# Mutating an antibody Fv against an acyl carrier protein

The target is an acyl carrier protein from Bacteroidales: MTNIEKYNQIFAETLNLGLDEVKDAKFKETPLWDSVGHMTLVAALEDAFDVLLEAEDLMAIRSYQGGIDILSKNYEIEF

The starting Fv, numbered sequentially along each of VH and VL: VH: QVQLQQSGPDVVRPGVSVKISCKGSGYTFTIKDMHWVKQSHAKSLEWIGVIDPEDGKTKYNQKFKGKAAITVDKSSSTAYLELARLTSEDSAIYYCASRRKHIKLGYWGQGTSVTVSS VL: DIVLTQSPATLSVTPGDSVSLSCRASQTVEMILHWYQQKSHESPRLLIKYAFMSISGIPSRFSGSGSGTDFTLSINSVETEDFGMYFCQQAFSLPLTFGAGTKLELK

Modelled complex:
């Protein structure tokens, strides 16, 4: 699977979204993206991309695009 | 599987130094930060510091600056903790610990007992 | 430094009892709080990560909850193998810090 496909699948599964809905996901707006959903999502991203997010980065992921930005800028993941 | 094998127990006199080793195996040594943790007789756990084995850069708990020195030897996949000017307060079990995926203290060595006696 | 306060210091129980262990942080650690078990003469073992997430190989009777400053480790139907020390540990900021531990012992 490509990195973007892994990313999309994690968002879809964790947040119970269709793949066509993931791009609009936002923290505390998407129903399942509450604090518990957030930590589940982050842990799944860390496992899938073999990264260890610093607390600042972990807390800064607030949207679908925000996660791509953090992973690419700070953790060298290419999408 | 990740294994962290520590050196055996040390009984030493006050005022000298001791150097504890932690050999990592079952992974690429340079990709995982190595931490050191002290456990005193009161069972309290204190984080000493961490080293990046790739470049040797360290971060220390301020409490242990001047007491502890963390180093690595990449060729032997071994991290070291040196404790200086030992007193009875330094008597403890010392653990090395490495990252397990996203958990900083995920894998632990078996511990090394240091006893400072007169 | 973030101080973690565990209570009670000791829990004396009979196997089959269910218990809750408390960990309170002096400031928010969000959910970046982990639980470790340490049996006599052993090194610590990771039980729960990120306040609530299970670890492969850990019995399902262990569960965690909480966020911010107040955290709980729960053990449903304690077994004799569960006796020992339990520590919470935060990884929100350096220095990494631990609670003083709760001792789980046979009544």
């Amino acid at each position: 699977m490509t990195n973007i496909e892994k990313y999309n699948q994690i968002f879809a599964e964790t947040l119970n979204l269709g793949l066509d809905e993931v791009k609009d996901a936002k923290f505390k707006e998407t129903p399942l993206w509450d604090s518990v959903g957030h930590m589940t999502l982050v842990a799944a991203l860390e496992d899938a991309f073999d990264v260890l997010l610093e607390a600042e980065d972990l807390m800064a992921i607030r949207s679908y695009q925000g996660g791509i930005d953090i992973l690419s800028k700070n953790y060298e993941i290419e999408f | 599987q990740v294994q962290l094998q520590q050196s055996g127990p040390d009984v030493v006199r006050p005022g000298v130094s001791v150097k504890i080793s932690c050999k990592g195996s079952g992974y690429t040594f340079t990709i995982k930060d190595m931490h050191w943790v002290k456990q005193s007789h009161a069972k309290s756990l204190e984080w000493i510091g961490v080293i990046d084995p790739e470049d040797g850069k360290t971060k220390y708990n301020q409490k242990f600056k001047g007491k502890a020195a963390i180093t690595v030897d990449k060729s032997s996949s071994t991290a070291y903790l040196e404790l200086a000017r030992l007193t009875s307060e330094d008597s403890a079990i010392y653990y090395c610990a490495s990252r397990r995926k996203h958990i900083k203290l995920g894998y632990w060595g078996q511990g090394t007992s240091v006893t400072v006696s007169s | 430094d973030i101080v973690l306060t565990q209570s009670p210091a000791t829990l004396s129980v009979t196997p089959g009892d269910s218990v809750s262990l408390s960990c309170r942080a002096s400031q928010t650690v969000e959910m970046i709080l982990h639980w470790y078990q340490q049996k006599s003469h052993e090194s610590p073992r990771l039980l729960i990560k990120y306040a609530f997430m299970s670890i492969s190989g850990i019995p399902s009777r262990f569960s965690g909850s909480g966020s911010g400053t107040d955290f709980t480790l729960s053990i449903n139907s304690v077994e004799t193998e569960d006796f020992g020390m339990y520590f919470c540990q935060q990884a929100f900021s350096l220095p990494l810090t631990f609670g003083a531990g709760t001792k789980l012992e046979l009544k």

All structures and changes in binding described here are computational predictions, with no measurement to confirm them.

## VL Glu30 to Asp

Mutating VL Glu30 to Asp in CDR-L1 is expected to reduce affinity. Aspartate keeps the negative charge on a shorter side chain. Neither the starting design nor the variant can be placed reliably on the target, so contacts offer no explanation. The starting design remains the running best.

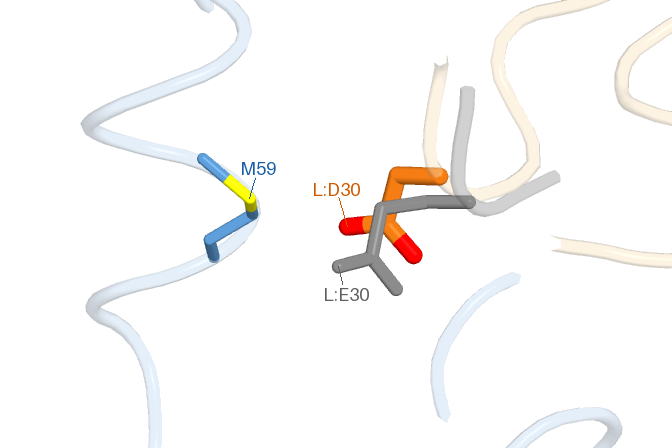
VL Glu30 to Asp with target Met59, showing the old side chain in gray, the new one in orange and the target in blue. The close-ups each come from a single predicted structure, whose polar contacts are dashed; the text goes by what most predictions agree on, which may be fewer bonds.

## VH Lys104 to Leu

With VH Lys104 to Leu in CDR-H3, predicted binding is stronger, and this variant becomes the running best. The previously uncertain complex now has a defined pose, in which VH Leu104 rests against Leu52 in a target loop. Contact between leucines buries nonpolar surface, which may help settle the Fv.

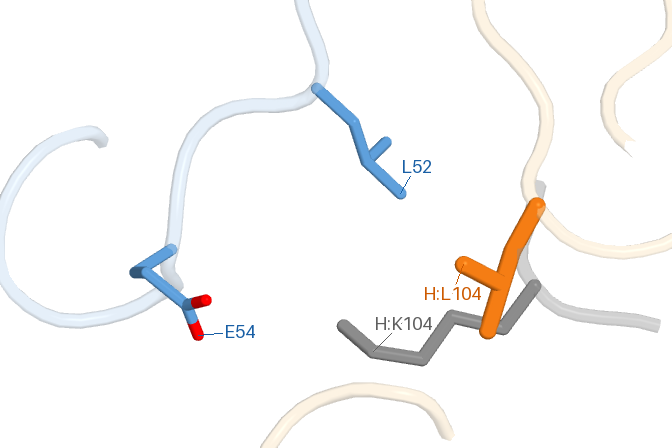
VH Lys104 to Leu with target Leu52 and Glu54.

## VH Leu104 to Ile

VH Leu104 to Ile is computed to be strongly unfavorable. Leucine lies against target Leu52, whereas isoleucine leaves the model without a dependable pose. The two are similarly hydrophobic, but isoleucine branches next to the backbone, which may restrict the loop or misdirect the side chain. Leucine stays.

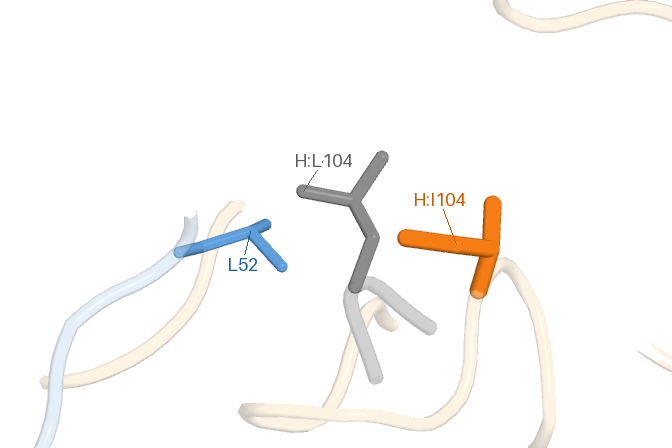
VH Leu104 to Ile with target Leu52.

## VH Lys59 to Thr

In CDR-H2, VH Lys59 to Thr is predicted to impair binding severely. The lysine has no persistent contact with the target, yet the variant's placement becomes uncertain. Losing a positive charge could matter against this acidic protein, but no direct interaction accounts for the result. Lysine is retained.

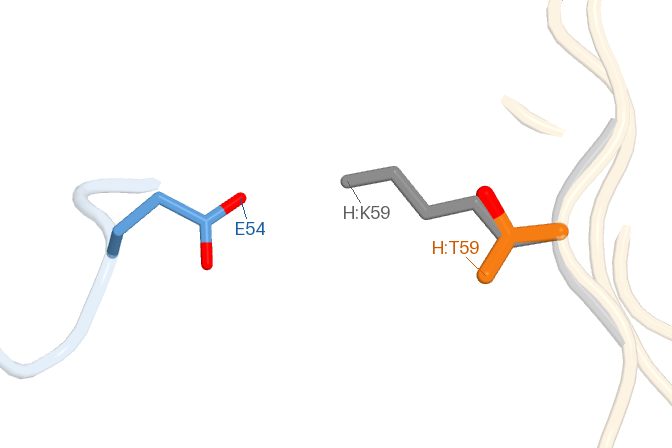
VH Lys59 to Thr with target Glu54, the variant superimposed on the earlier design's pose.

## VH Pro53 to Leu

The predicted effect of VH Pro53 to Leu, also in CDR-H2, is positive, and the mutation joins VH Leu104 in the running best. Neither proline nor leucine touches the target consistently, but VL Tyr50 gains contact with target Leu58. Any benefit is probably indirect: removing proline's backbone constraint may let the Fv sit a little differently.

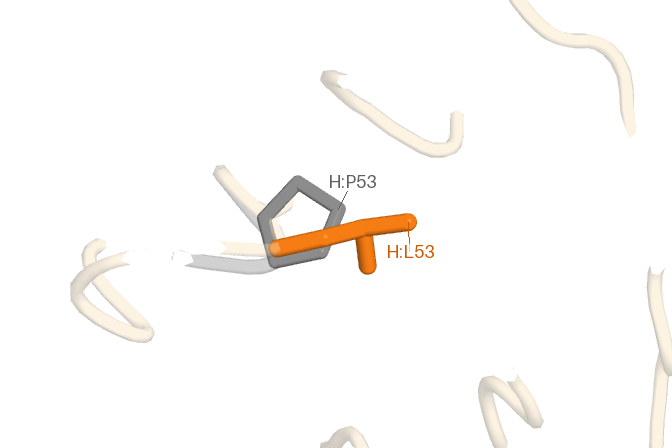
VH Pro53 to Leu, the old binder superimposed on the new pose, with no target residue near enough to draw.

## VL Phe52 to Tyr

Predicted binding is much weaker with VL Phe52 to Tyr in CDR-L2. Phenylalanine sits against Val36 and Met39 on a target helix. Tyrosine keeps the Val36 contact and forms hydrogen bonds to the backbone of target Val36 and Thr40 and to the Thr40 side chain, but it loses Met39.

New hydrogen bonds need not be a net gain, because polar groups give up water to form them. Here they apparently fail to make up for the lost nonpolar contact, and phenylalanine stays.

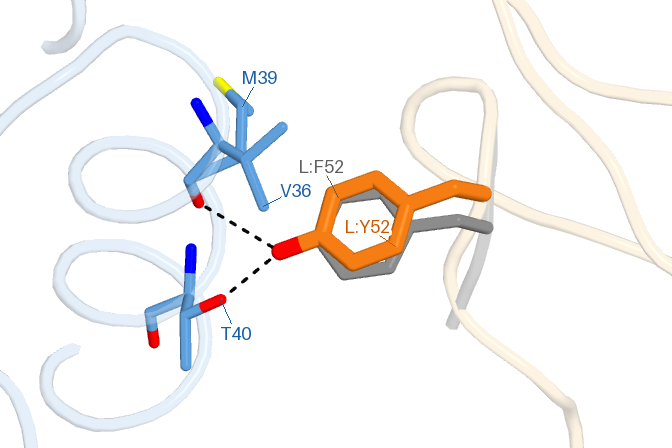
VL Phe52 to Tyr with target Val36, Met39 and Thr40.

## VL Ile32 to Tyr

VL Ile32 to Tyr in CDR-L1 is expected to reduce affinity sharply. Isoleucine nestles against target Ala55 and Leu58, while the tyrosine variant has no reliable pose. A large ring with a polar tip may not fit a site occupied by a compact aliphatic group. The running best is unchanged.

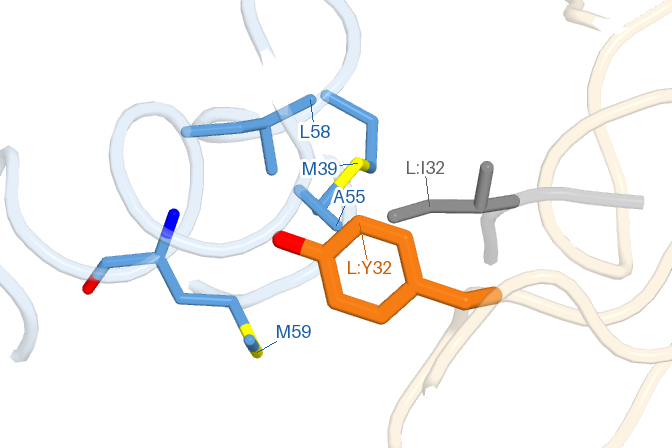
VL Ile32 to Tyr with target Met39, Ala55, Leu58 and Met59.

## VH Lys101 to Tyr

Mutating VH Lys101 to Tyr in CDR-H3 leaves predicted binding essentially unchanged. Both residues only graze target Asp50. Although lysine near aspartate might suggest a useful charge pair, an uncharged ring does about as well, so the position seems peripheral. The mutation is not carried forward.

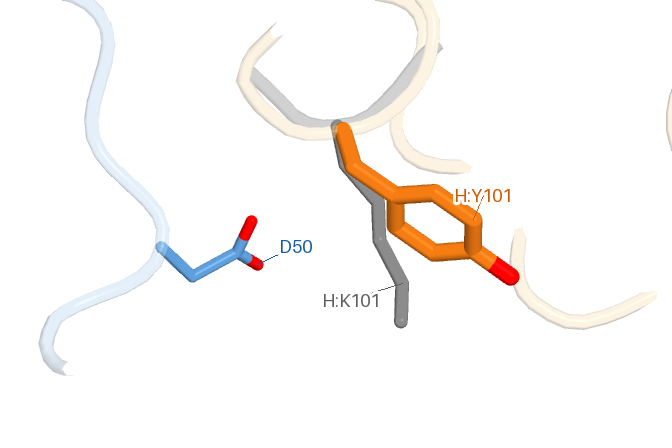
VH Lys101 to Tyr with target Asp50.

## VL Tyr50 to Gln

For VL Tyr50 to Gln in CDR-L2, the predicted effect is strongly negative. Tyrosine spans target Met39, Ala43, Glu46 and Leu58 and hydrogen-bonds to Glu46. With glutamine, the pose becomes uncertain. An amide can form hydrogen bonds too, but it lacks the broad aromatic face that probably anchors this region. Tyrosine is kept.

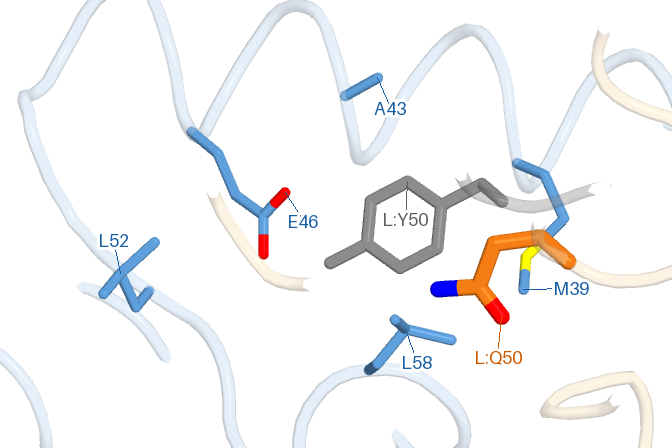
VL Tyr50 to Gln with target Met39, Ala43, Glu46, Leu52 and Leu58.

## VH Leu104 to Arg

VH Leu104 to Arg is computed to be roughly neutral. Arginine preserves the contact with target Leu52 and adds a salt bridge to target Glu54. Elsewhere, VH Lys101 picks up target Asp47, VH His102 shifts from target Asp47 to Ala43, and VL Phe92 meets target Ala55. However, VL Tyr50 no longer packs against target Glu46 or Leu58.

These gains and losses plausibly cancel, and leucine stays. Since arginine is tolerated, the earlier gain from replacing lysine is unlikely to reflect charge removal alone.

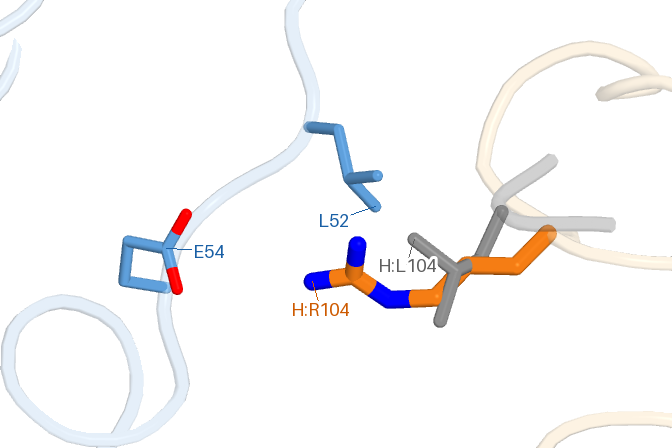
VH Leu104 to Arg with target Leu52 and Glu54.

## VL Met31 to Leu

A large drop in affinity is predicted for VL Met31 to Leu in CDR-L1. Both side chains touch target Ser35 and Met39, so the contacts do not explain the difference. Unbranched, flexible methionine may follow the helix surface more closely than leucine can. It remains in the running best.

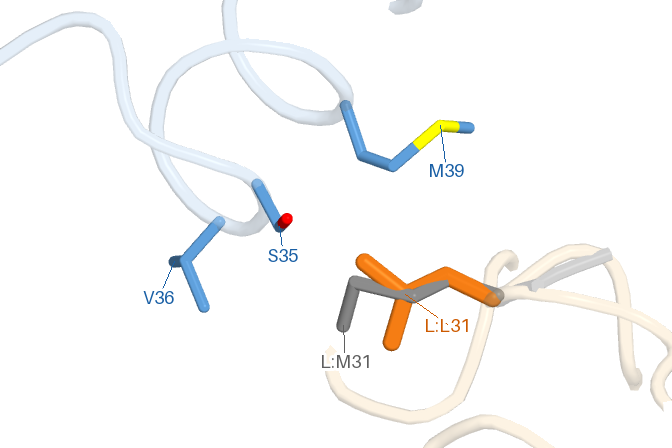
VL Met31 to Leu with target Ser35, Val36 and Met39.

## VL Ile32 to His

VL Ile32 to His is predicted to impair binding greatly. Isoleucine's contacts with target Ala55 and Leu58 give way to an unresolved pose. Histidine is smaller than tyrosine, but both are flat rings bearing polar atoms, which suggests that this nonpolar site prefers an aliphatic shape. Isoleucine is retained.

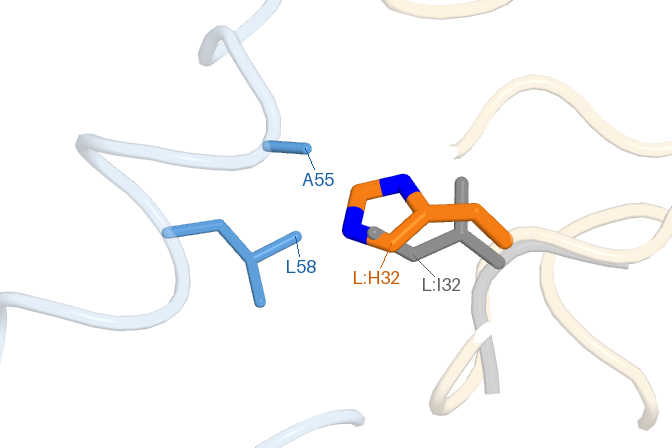
VL Ile32 to His with target Ala55 and Leu58, the variant superimposed on the earlier design's pose.

## VL Ala91 to Arg

In CDR-L3, VL Ala91 to Arg is expected to enhance affinity substantially. Alanine merely brushes target Ala55. Arginine extends to the neighboring target loop, where it lies against Leu52 and hydrogen-bonds to the backbone of Leu53.

Its long stem and polar tip seem well matched to a loop offering both a hydrophobic side chain and an accessible backbone. This variant becomes the running best, retaining VH Leu53 and VH Leu104.

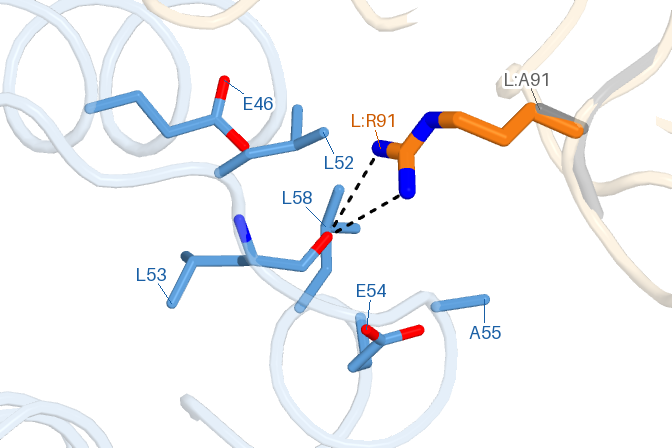
VL Ala91 to Arg with target Glu46, Leu52, Leu53, Glu54, Ala55 and Leu58.

## VH Arg100 to Leu

The predicted effect of VH Arg100 to Leu in CDR-H3 is negligible. Neither residue makes lasting contact with the target, which is consistent with so different a side chain changing so little. Belonging to CDR-H3 does not by itself put a residue in the interface. Arginine stays.

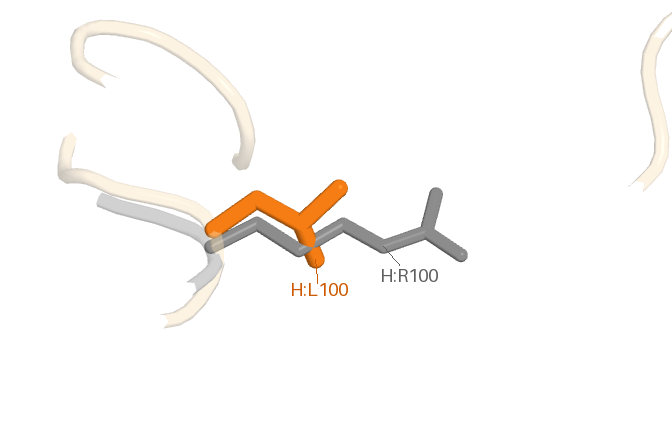
VH Arg100 to Leu, with no target residue near enough to draw.

## VL Met53 to Tyr

VL Met53 to Tyr in CDR-L2 is computed to be unfavorable. Methionine lies along target Met39, Thr40 and Ala43, whereas tyrosine keeps only Ala43. Nearby, VL Lys49 gains a salt bridge to target Glu46, VL Tyr50 reaches target Val42, and VL Phe52 meets target Thr40. These additions apparently do not offset the loss of methionine's fit along the helix, and the mutation is dropped.

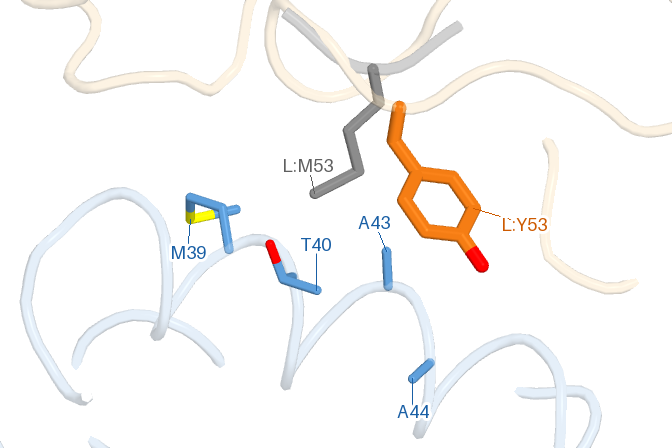
VL Met53 to Tyr with target Met39, Thr40, Ala43 and Ala44.

## VL Arg91 to Asn

With VL Arg91 to Asn, predicted binding is far weaker. Arginine's contact with target Leu52 and its hydrogen bond to the Leu53 backbone disappear, and asparagine finds no stable partner. Packing of VH His102 against target Asp47 and of VL Tyr50 against target Glu46 is also lost. Asparagine is polar but probably too short to reach the loop, so arginine is kept.

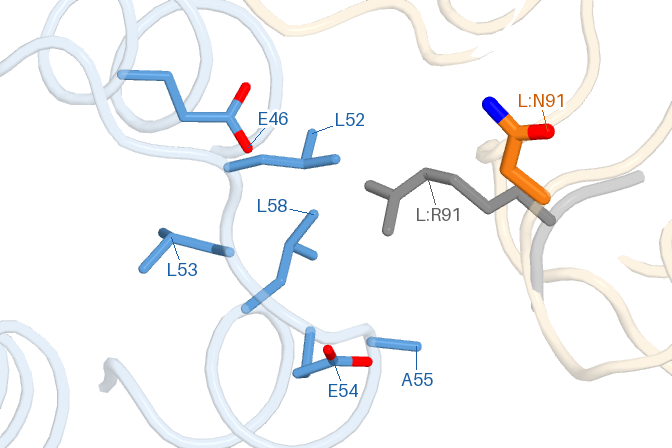
VL Arg91 to Asn with target Glu46, Leu52, Leu53, Glu54, Ala55 and Leu58.

## VL Arg91 to Leu

Mutating VL Arg91 to Leu is expected to reduce affinity greatly. Like the original alanine, leucine only skims target Ala55, giving up arginine's interactions with target Leu52 and Leu53. Taken together, the residues tried here suggest that the position needs length combined with a hydrogen-bond donor. The running best keeps arginine.

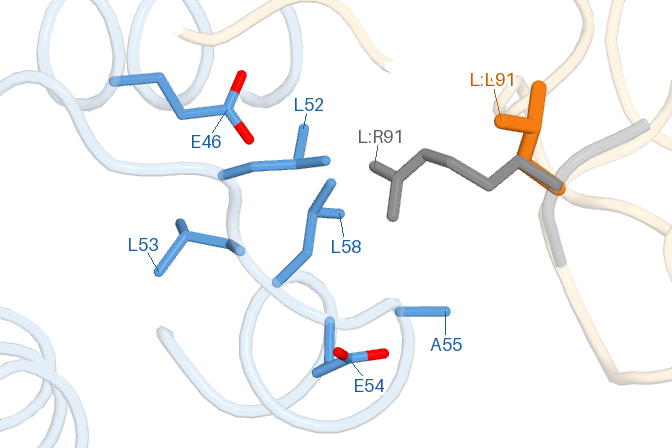
VL Arg91 to Leu with target Glu46, Leu52, Leu53, Glu54, Ala55 and Leu58.

## VL Phe52 to Pro

VL Phe52 to Pro is predicted to impair binding. Proline maintains neither of phenylalanine's contacts with target Val36 and Met39, and neighboring VL Met53 loses target Met39 and Ala43. Its constrained backbone may reshape the loop. Proline and tyrosine both forfeit the contact from this position to target Met39, which suggests that it matters. Phenylalanine stays.

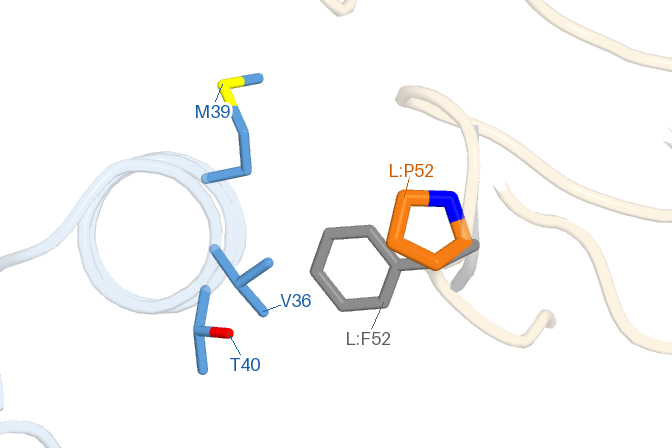
VL Phe52 to Pro with target Val36, Met39 and Thr40.

## The resulting design

The best design overall carries VH Pro53 to Leu, VH Lys104 to Leu and VL Ala91 to Arg. Its predicted binding is much stronger than that of the starting Fv, and its interface is modelled with confidence.

Its sequence is: VH: QVQLQQSGPDVVRPGVSVKISCKGSGYTFTIKDMHWVKQSHAKSLEWIGVIDLEDGKTKYNQKFKGKAAITVDKSSSTAYLELARLTSEDSAIYYCASRRKHILLGYWGQGTSVTVSS VL: DIVLTQSPATLSVTPGDSVSLSCRASQTVEMILHWYQQKSHESPRLLIKYAFMSISGIPSRFSGSGSGTDFTLSINSVETEDFGMYFCQQRFSLPLTFGAGTKLELK

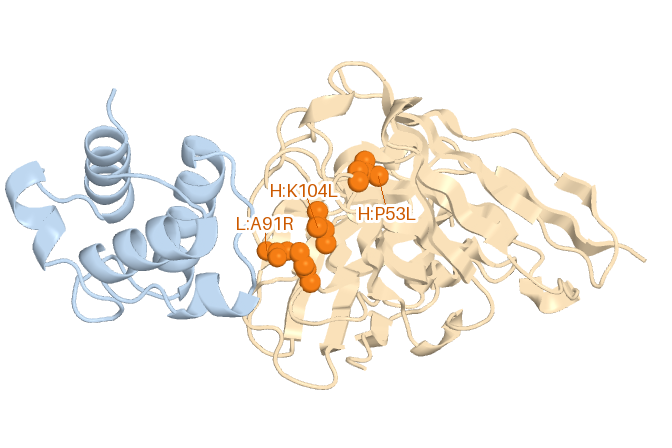
The final complex, with the target in pale blue, the Fv in pale orange and the side chains that differ from the start as orange spheres.

## What this target wants from a binder

On the target's helices, the predictions favor closely fitting, largely nonpolar side chains. Target Met39 is the hub, contacted by VL Met31, Tyr50, Phe52 and Met53. The preferred residues are flexible methionines at VL positions 31 and 53, an unhydroxylated aromatic ring at VL position 52, and tyrosine at VL position 50, where it also hydrogen-bonds to target Glu46. Aliphatic VL Ile32 suits target Ala55 and Leu58. VL Glu30 against target Met59 and VH His102 against target Glu46 and Asp47 extend the interface.

At the target loop, the predictions favor covering Leu52, as VH Arg99, VH Leu104 and VL Arg91 do. VL position 91 does best with a long donor that reaches the backbone of target Leu53, while VH position 104 accepts leucine or arginine. Away from direct contact, leucine is preferred to proline at VH position 53, and lysine to threonine at VH position 59.

The predictions argue against polar rings at VL position 32, shorter side chains at VL position 91, isoleucine at VH position 104, and giving up packing on target Met39 in exchange for hydrogen bonds or salt bridges. Even conservative swaps, such as leucine for methionine or tyrosine for phenylalanine, can carry a large predicted cost on this surface.